# A minibinder against a Mytilus CUB domain-containing protein

The starting design was a 72-residue minibinder that laid a strand and a helix against its target, a CUB domain-containing protein from Mytilus.

Starting design: NNNENELLILRVRIRMPDGELLEAFLKFRGKDEDKLEAFIKRMVSRPEVASYRMEGDKLIIFYKDGMIVTIE

Target, possibly one domain of the full protein: MQTKIFFATLLSVQTVIAILDPCTFYPKGFIPKNETETVVITPSCLKGIIDWNYPRGSLKVLFNEPKPYSLCLIDWLGGDAFTIYDNSFGKMTQLKTLSSENQCIQSNGHHAELKVEAPTEQRYMGGFTYEIKY

All structures and binding outcomes described here were computed rather than measured.

On the binder's second strand, Phe25 formed backbone hydrogen bonds with target Arg123 and Met125, while Lys27 paired with target Asp80. From the helix, Lys35 lay against target Trp76, Phe39 covered target Leu77 and Met125, and Arg42 formed a salt bridge with target Asp51. The binder's later strands met target Phe30 and Tyr54, and several side chains touched the target's hydrophobic N-terminal stretch.

Each design was compared with the parent sequence, meaning the best one found up to that point.

## The start of the helix and the neighbouring strand

The helix mutation L36E was predicted to be tolerated, and the parent sequence stayed as it was. Binder Leu36 had touched target Phe6 and Leu77, whereas glutamate reached only Phe6. A new contact between binder Leu22 and target Arg123 may have offset the lost hydrophobic packing.

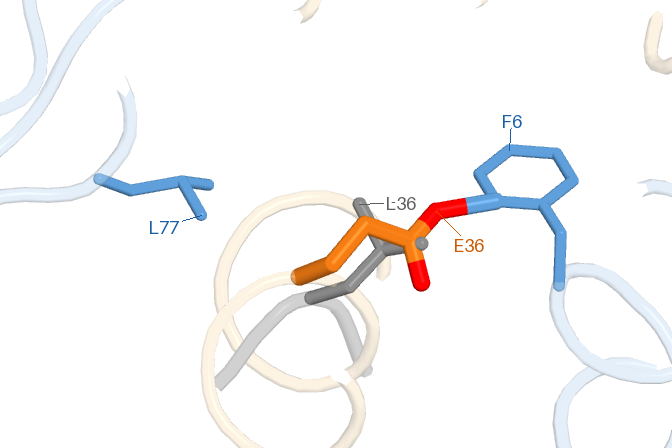
L36E beside target Phe6 and Leu77, with the old side chain gray, the new one orange and target residues blue. These views use one predicted model apiece and draw its polar contacts as dashes; only those that persist from model to model count as bonds in the text.

One helical turn earlier, E33I was expected to enhance affinity, and this design became the parent sequence. Binder Glu33 had rested against target Phe6, but isoleucine found no lasting partner. The benefit may therefore have come from removing a charge from hydrophobic surroundings, where a carboxylate is poorly hydrated.

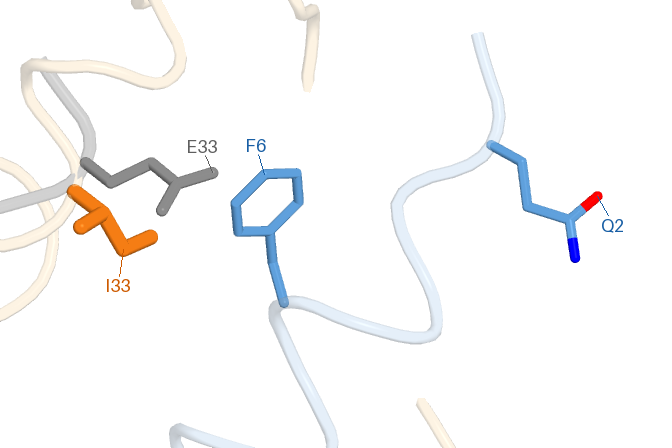
E33I with target Gln2 and Phe6.

K27P, in the second strand, was predicted to weaken binding. Proline stayed against target Tyr124 and added Gly78, but gave up the salt bridge to Asp80. Proline also lacks a backbone amide hydrogen and restricts the chain's shape, so it probably suited this target-pairing strand poorly.

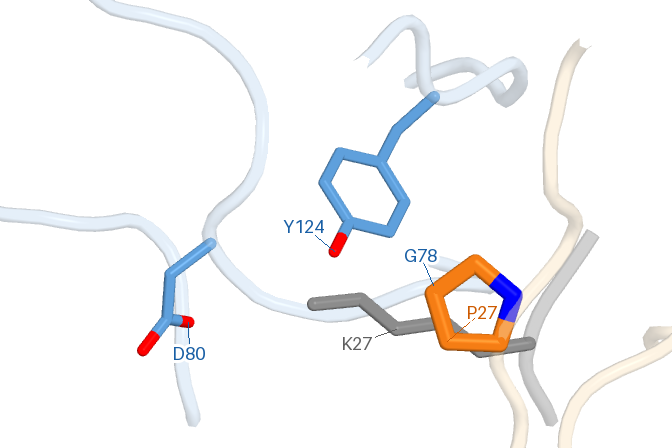
K27P among target Gly78, Asp80 and Tyr124.

A design combining K27P, E37K and R46Q was predicted to bind worse. Pro27 again lost target Asp80, while Lys37 in the helix touched target Thr9 and hydrogen-bonded to Ser12. In the following binder loop, Gln46 kept arginine's contacts with target Tyr26 and Asn53 but dropped its hydrogen bond to the backbone of target Pro27. K27P, already unfavorable alone, was the likeliest cause.

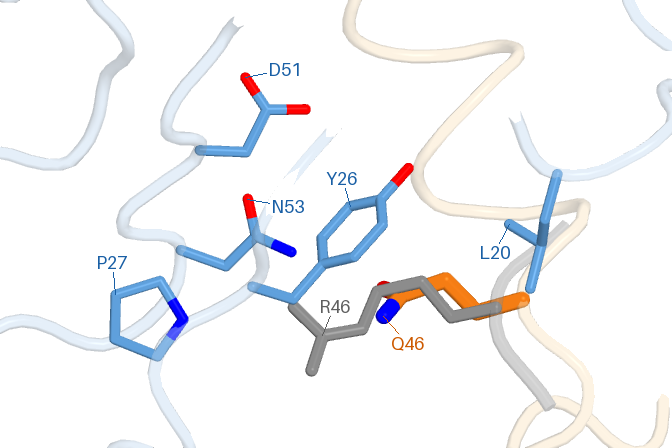
R46Q with target Leu20, Tyr26, Pro27, Asp51 and Asn53.

I33D was predicted to be harmful, so the binder kept Ile33. Aspartate restored the contact with target Phe6 that isoleucine lacked. Both acids had now touched that ring and fared worse than isoleucine, suggesting that negative charge was unwelcome here and that an added contact need not be a favorable one.

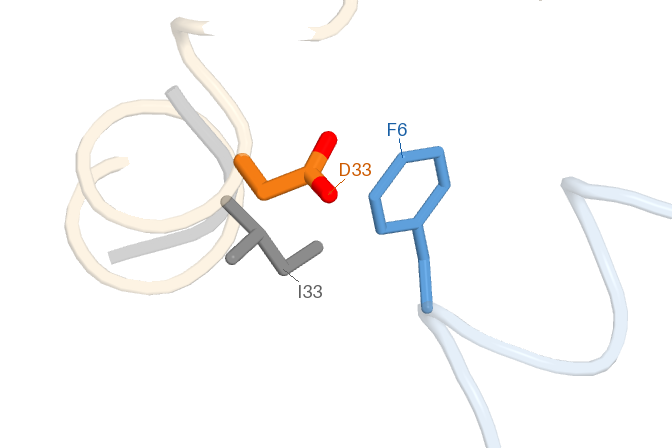
I33D next to target Phe6.

Together, K27P, F28Y and K35R were expected to reduce affinity. Pro27 lost the salt bridge to target Asp80, Tyr28 only grazed target Leu77 where phenylalanine had packed, and Arg35 remained on target Trp76. The helix gained contacts with the target's N-terminal stretch, but binder Glu23 lost its backbone hydrogen bond to target Arg123. This suggested a disturbed strand, although each mutation's share was unclear.

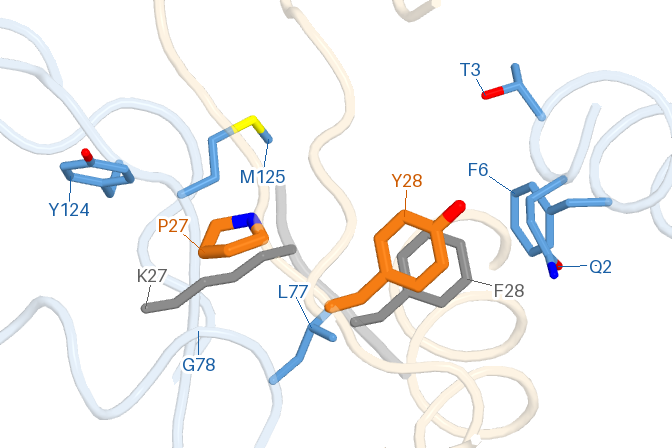
K27P and F28Y with nearby target residues, including Phe6, Leu77, Gly78, Tyr124 and Met125.

## The supporting sheet and the loops

L59Y, in the fourth strand, was predicted to be damaging. Neither side chain held a contact with the target, yet binder Tyr63 came away from target Tyr54. The bulkier ring may have altered the binder's own packing and so moved a residue at the interface.

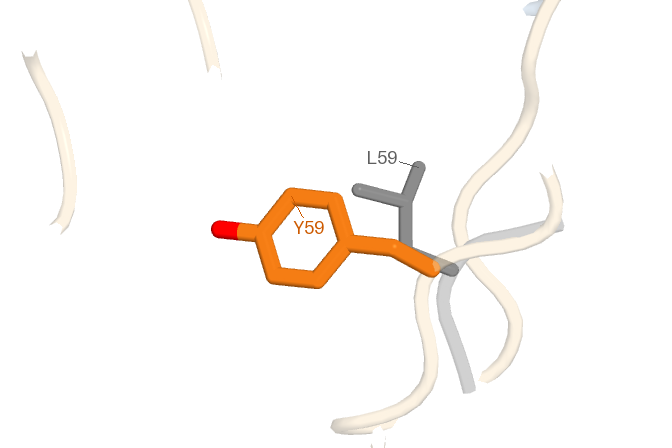
L59Y, with the old binder overlaid on the new pose and no target residue near enough to draw.

The combination of E6A, E37K and R46Q was predicted to strengthen binding, and all three joined Ile33 in the parent sequence. Binder positions 6 and 37 had no stable target partner before or after. Gln46 retained the packing against target Tyr26 and the hydrogen bond to Asn53, but not the bond to the backbone of target Pro27.

Elsewhere, binder Asp32 now met target Leu77, and binder Glu48 hydrogen-bonded to target Tyr26. These contacts may have contributed, but no single mutation could be credited. The earlier design containing E37K and R46Q had differed both in carrying K27P and in lacking E6A.

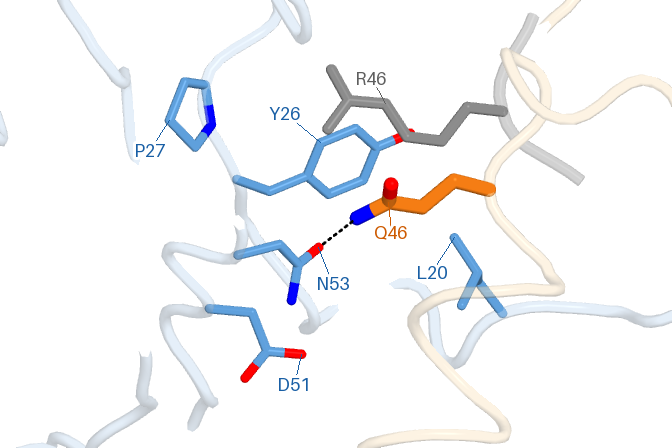
R46Q near target Leu20, Tyr26, Pro27, Asp51 and Asn53.

## Around target Trp76 and Tyr124

On its own, K35R was predicted to bind far worse. Binder Lys35 had lain against target Trp76, whereas arginine turned to form a salt bridge with target Asp75. Binder Asp32 left target Leu77, although binder Lys27 regained target Asp80. Lysine can lay its flexible carbon chain along an aromatic ring, and that fit seemingly mattered more than extra charge pairs.

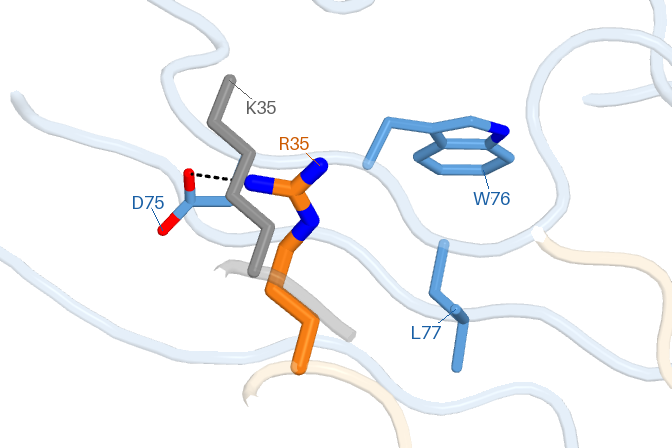
K35R beside target Asp75, Trp76 and Leu77.

At the same position, K35F was expected to reduce affinity sharply. The binder could not be placed reliably, so there were no trustworthy contacts to compare with lysine's packing against target Trp76. Neither positive charge nor an aromatic ring appeared sufficient to replace lysine.

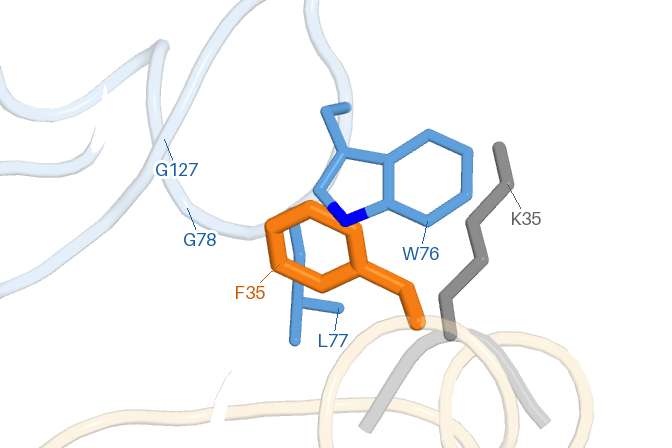
K35F overlaid on the earlier design's pose, with target Trp76, Leu77, Gly78 and Gly127.

K27P, G30R and K35R were jointly predicted to be very harmful. Pro27 and Arg35 kept their predecessors' partners, target Tyr124 and Trp76, and binder position 30 still had none. However, the binder shifted, gaining contacts with target Phe30 and Phe6 while losing others, including the salt bridge from its Glu20 to target Arg56. The cost seemed to lie in the overall fit.

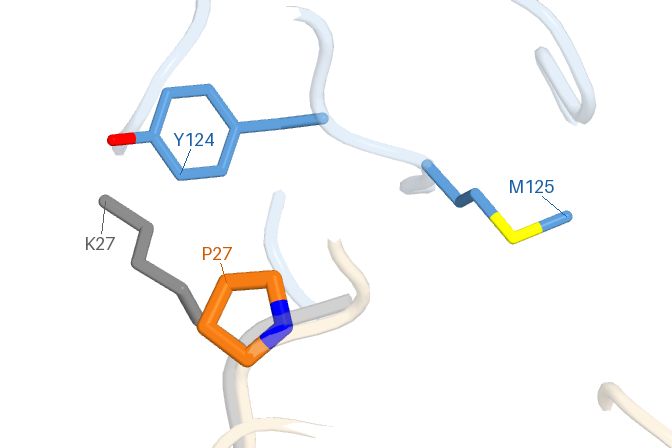
K27P with target Tyr124 and Met125, the old binder overlaid on the new pose.

A design carrying K27P, F28Y and K41R was predicted to bind much worse. Binder position 27 still met target Tyr124, and position 28 still only brushed target Leu77. Arg41 packed against target Leu10, whereas lysine had skimmed Ala18. The binder moved, and its Asp32 and Glu48 lost, respectively, the contact with target Leu77 and the hydrogen bond to Tyr26, which may explain part of the decline.

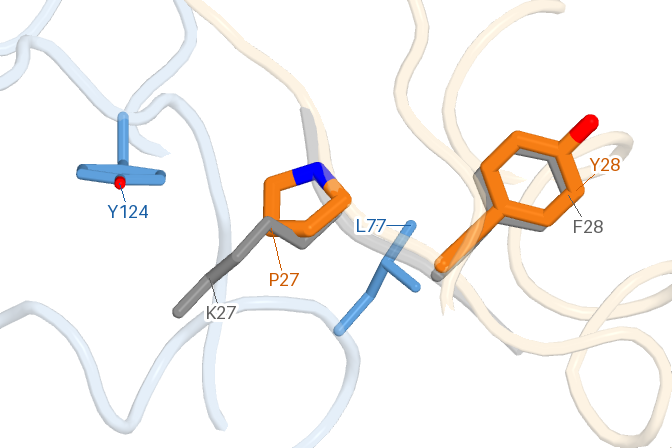
K27P and F28Y with target Leu77 and Tyr124, the old binder overlaid on the new pose.

Combining M16K, K35R and K41R was predicted to weaken binding greatly. In the first strand, Met16 had packed against target Ile31 and Pro32, a nonpolar patch probably ill suited to a charge, and lysine went to Phe30 instead. Arg35 traded target Trp76 for Asp75, while Arg41 only grazed target Val13. The salt bridge from binder Glu20 to target Arg56 also disappeared. K35R alone might have accounted for the outcome.

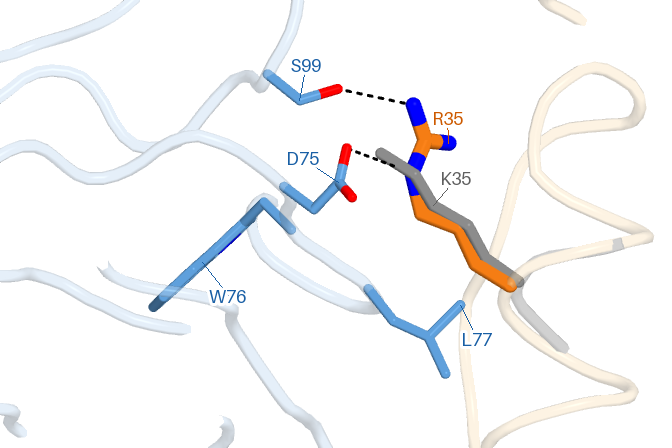
K35R with target Asp75, Trp76, Leu77 and Ser99, the old binder overlaid on the new pose.

## Across the sheet and out to the periphery

Y52E, in the third strand, was predicted to be severely damaging. In this parent sequence Tyr52 had no persistent target contact, and glutamate scarcely reached target Leu11. Binder Asp32 and Arg42 lost target Leu77 and Leu20, respectively. The local contacts did not explain so large an effect, but the tyrosine may have supported the binder's fold.

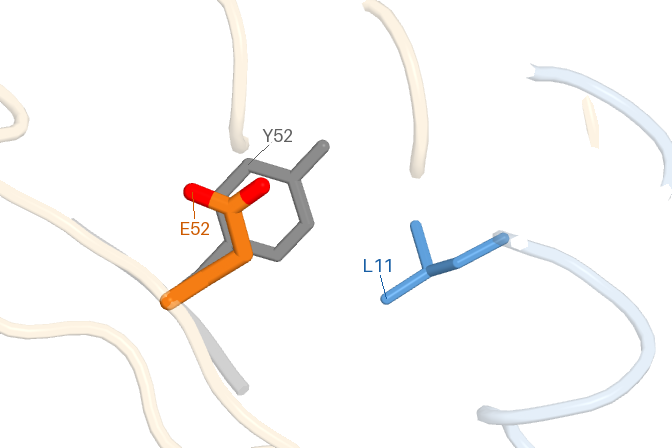
Y52E near target Leu11, the old binder overlaid on the new pose.

With M16K, K35R and T70I, the design was expected to have reduced affinity. Lys16 again left target Ile31 and Pro32 for Phe30, and Arg35 again left target Trp76 for Asp75. Position 70, in the binder's fifth strand, engaged the target with neither side chain. The binder shifted, and a new salt bridge from its Arg29 to target Asp80 apparently failed to offset losses that included its Glu20 pairing with target Arg56.

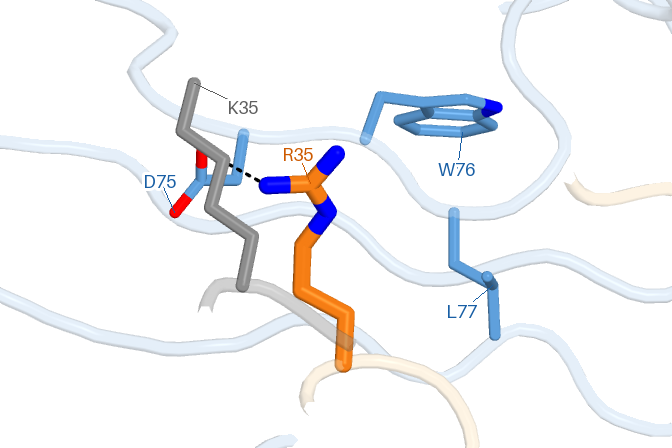
K35R alongside target Asp75, Trp76 and Leu77.

K27P alone, now in the updated parent sequence, was predicted to be highly damaging. Both lysine and proline touched target Tyr124, and this time there was no salt bridge to Asp80 to lose. Binder Glu23 nevertheless lost its backbone hydrogen bond to target Arg123, and binder Asp32 and Arg42 lost target Leu77 and Leu20. This pointed to backbone geometry, more than charge, as proline's problem.

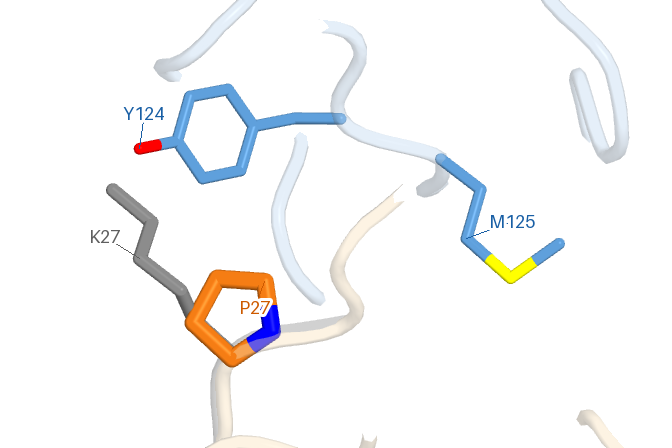
K27P beside target Tyr124 and Met125, the old binder overlaid on the new pose.

Near the binder's N-terminus, E4M was predicted to be harmless but no improvement, and it was not kept. Neither glutamate nor methionine settled against the target, consistent with a peripheral position. Binder Leu10 and Ile33 picked up target Phe7 and Phe6 without evident benefit.

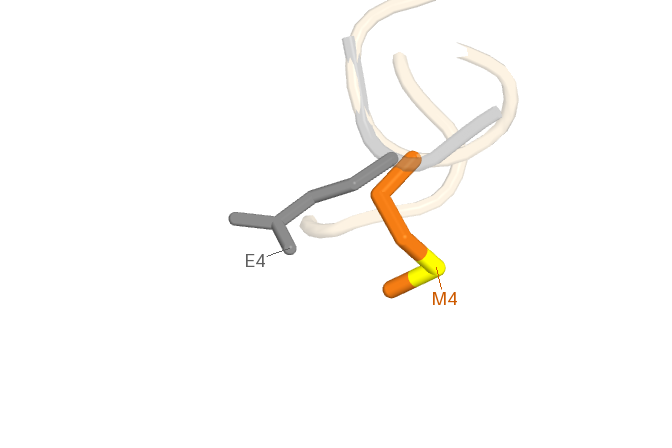
E4M, with the old binder overlaid on the new pose and no target residue within drawing range.

## The interface as a whole

The best design carried E6A, E33I, E37K and R46Q. It was predicted to bind better than the starting design, and its interface was modelled with confidence.

Final sequence: NNNENALLILRVRIRMPDGELLEAFLKFRGKDIDKLKAFIKRMVSQPEVASYRMEGDKLIIFYKDGMIVTIE

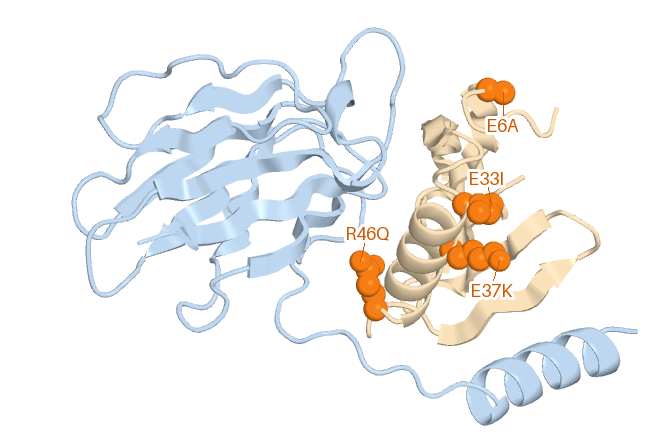
The final complex, with the target pale blue, the binder pale orange and the side chains changed from the start shown as orange spheres.

The predictions favored a binder whose second strand paired with target Arg123 and Met125 through Glu23 and Phe25. Hydrophobic side chains at binder positions 12, 26, 36 and 39 covered target Leu77 and Met125, although position 36 tolerated glutamate. Binder Ile14, Met16, Tyr63, Met67 and Val69 covered a second patch, formed by target Phe30, Ile31, Pro32 and Tyr54. Polar partners completed the interface: binder Glu20 with target Arg56, Arg42 with target Asp51, Gln46 with target Asn53, and Glu48 with target Tyr26. Most of these positions were never mutated, so their roles were inferred from the modelled structure.

Where single mutations gave evidence, the predictions favored lysine at binder position 35 against target Trp76, a strand-compatible residue such as lysine at 27, and isoleucine over an acid at 33. They also favored keeping Tyr52 and Leu59, which may have supported the interface indirectly. They disfavored proline at 27 and either phenylalanine or arginine at 35, even when arginine brought a new salt bridge.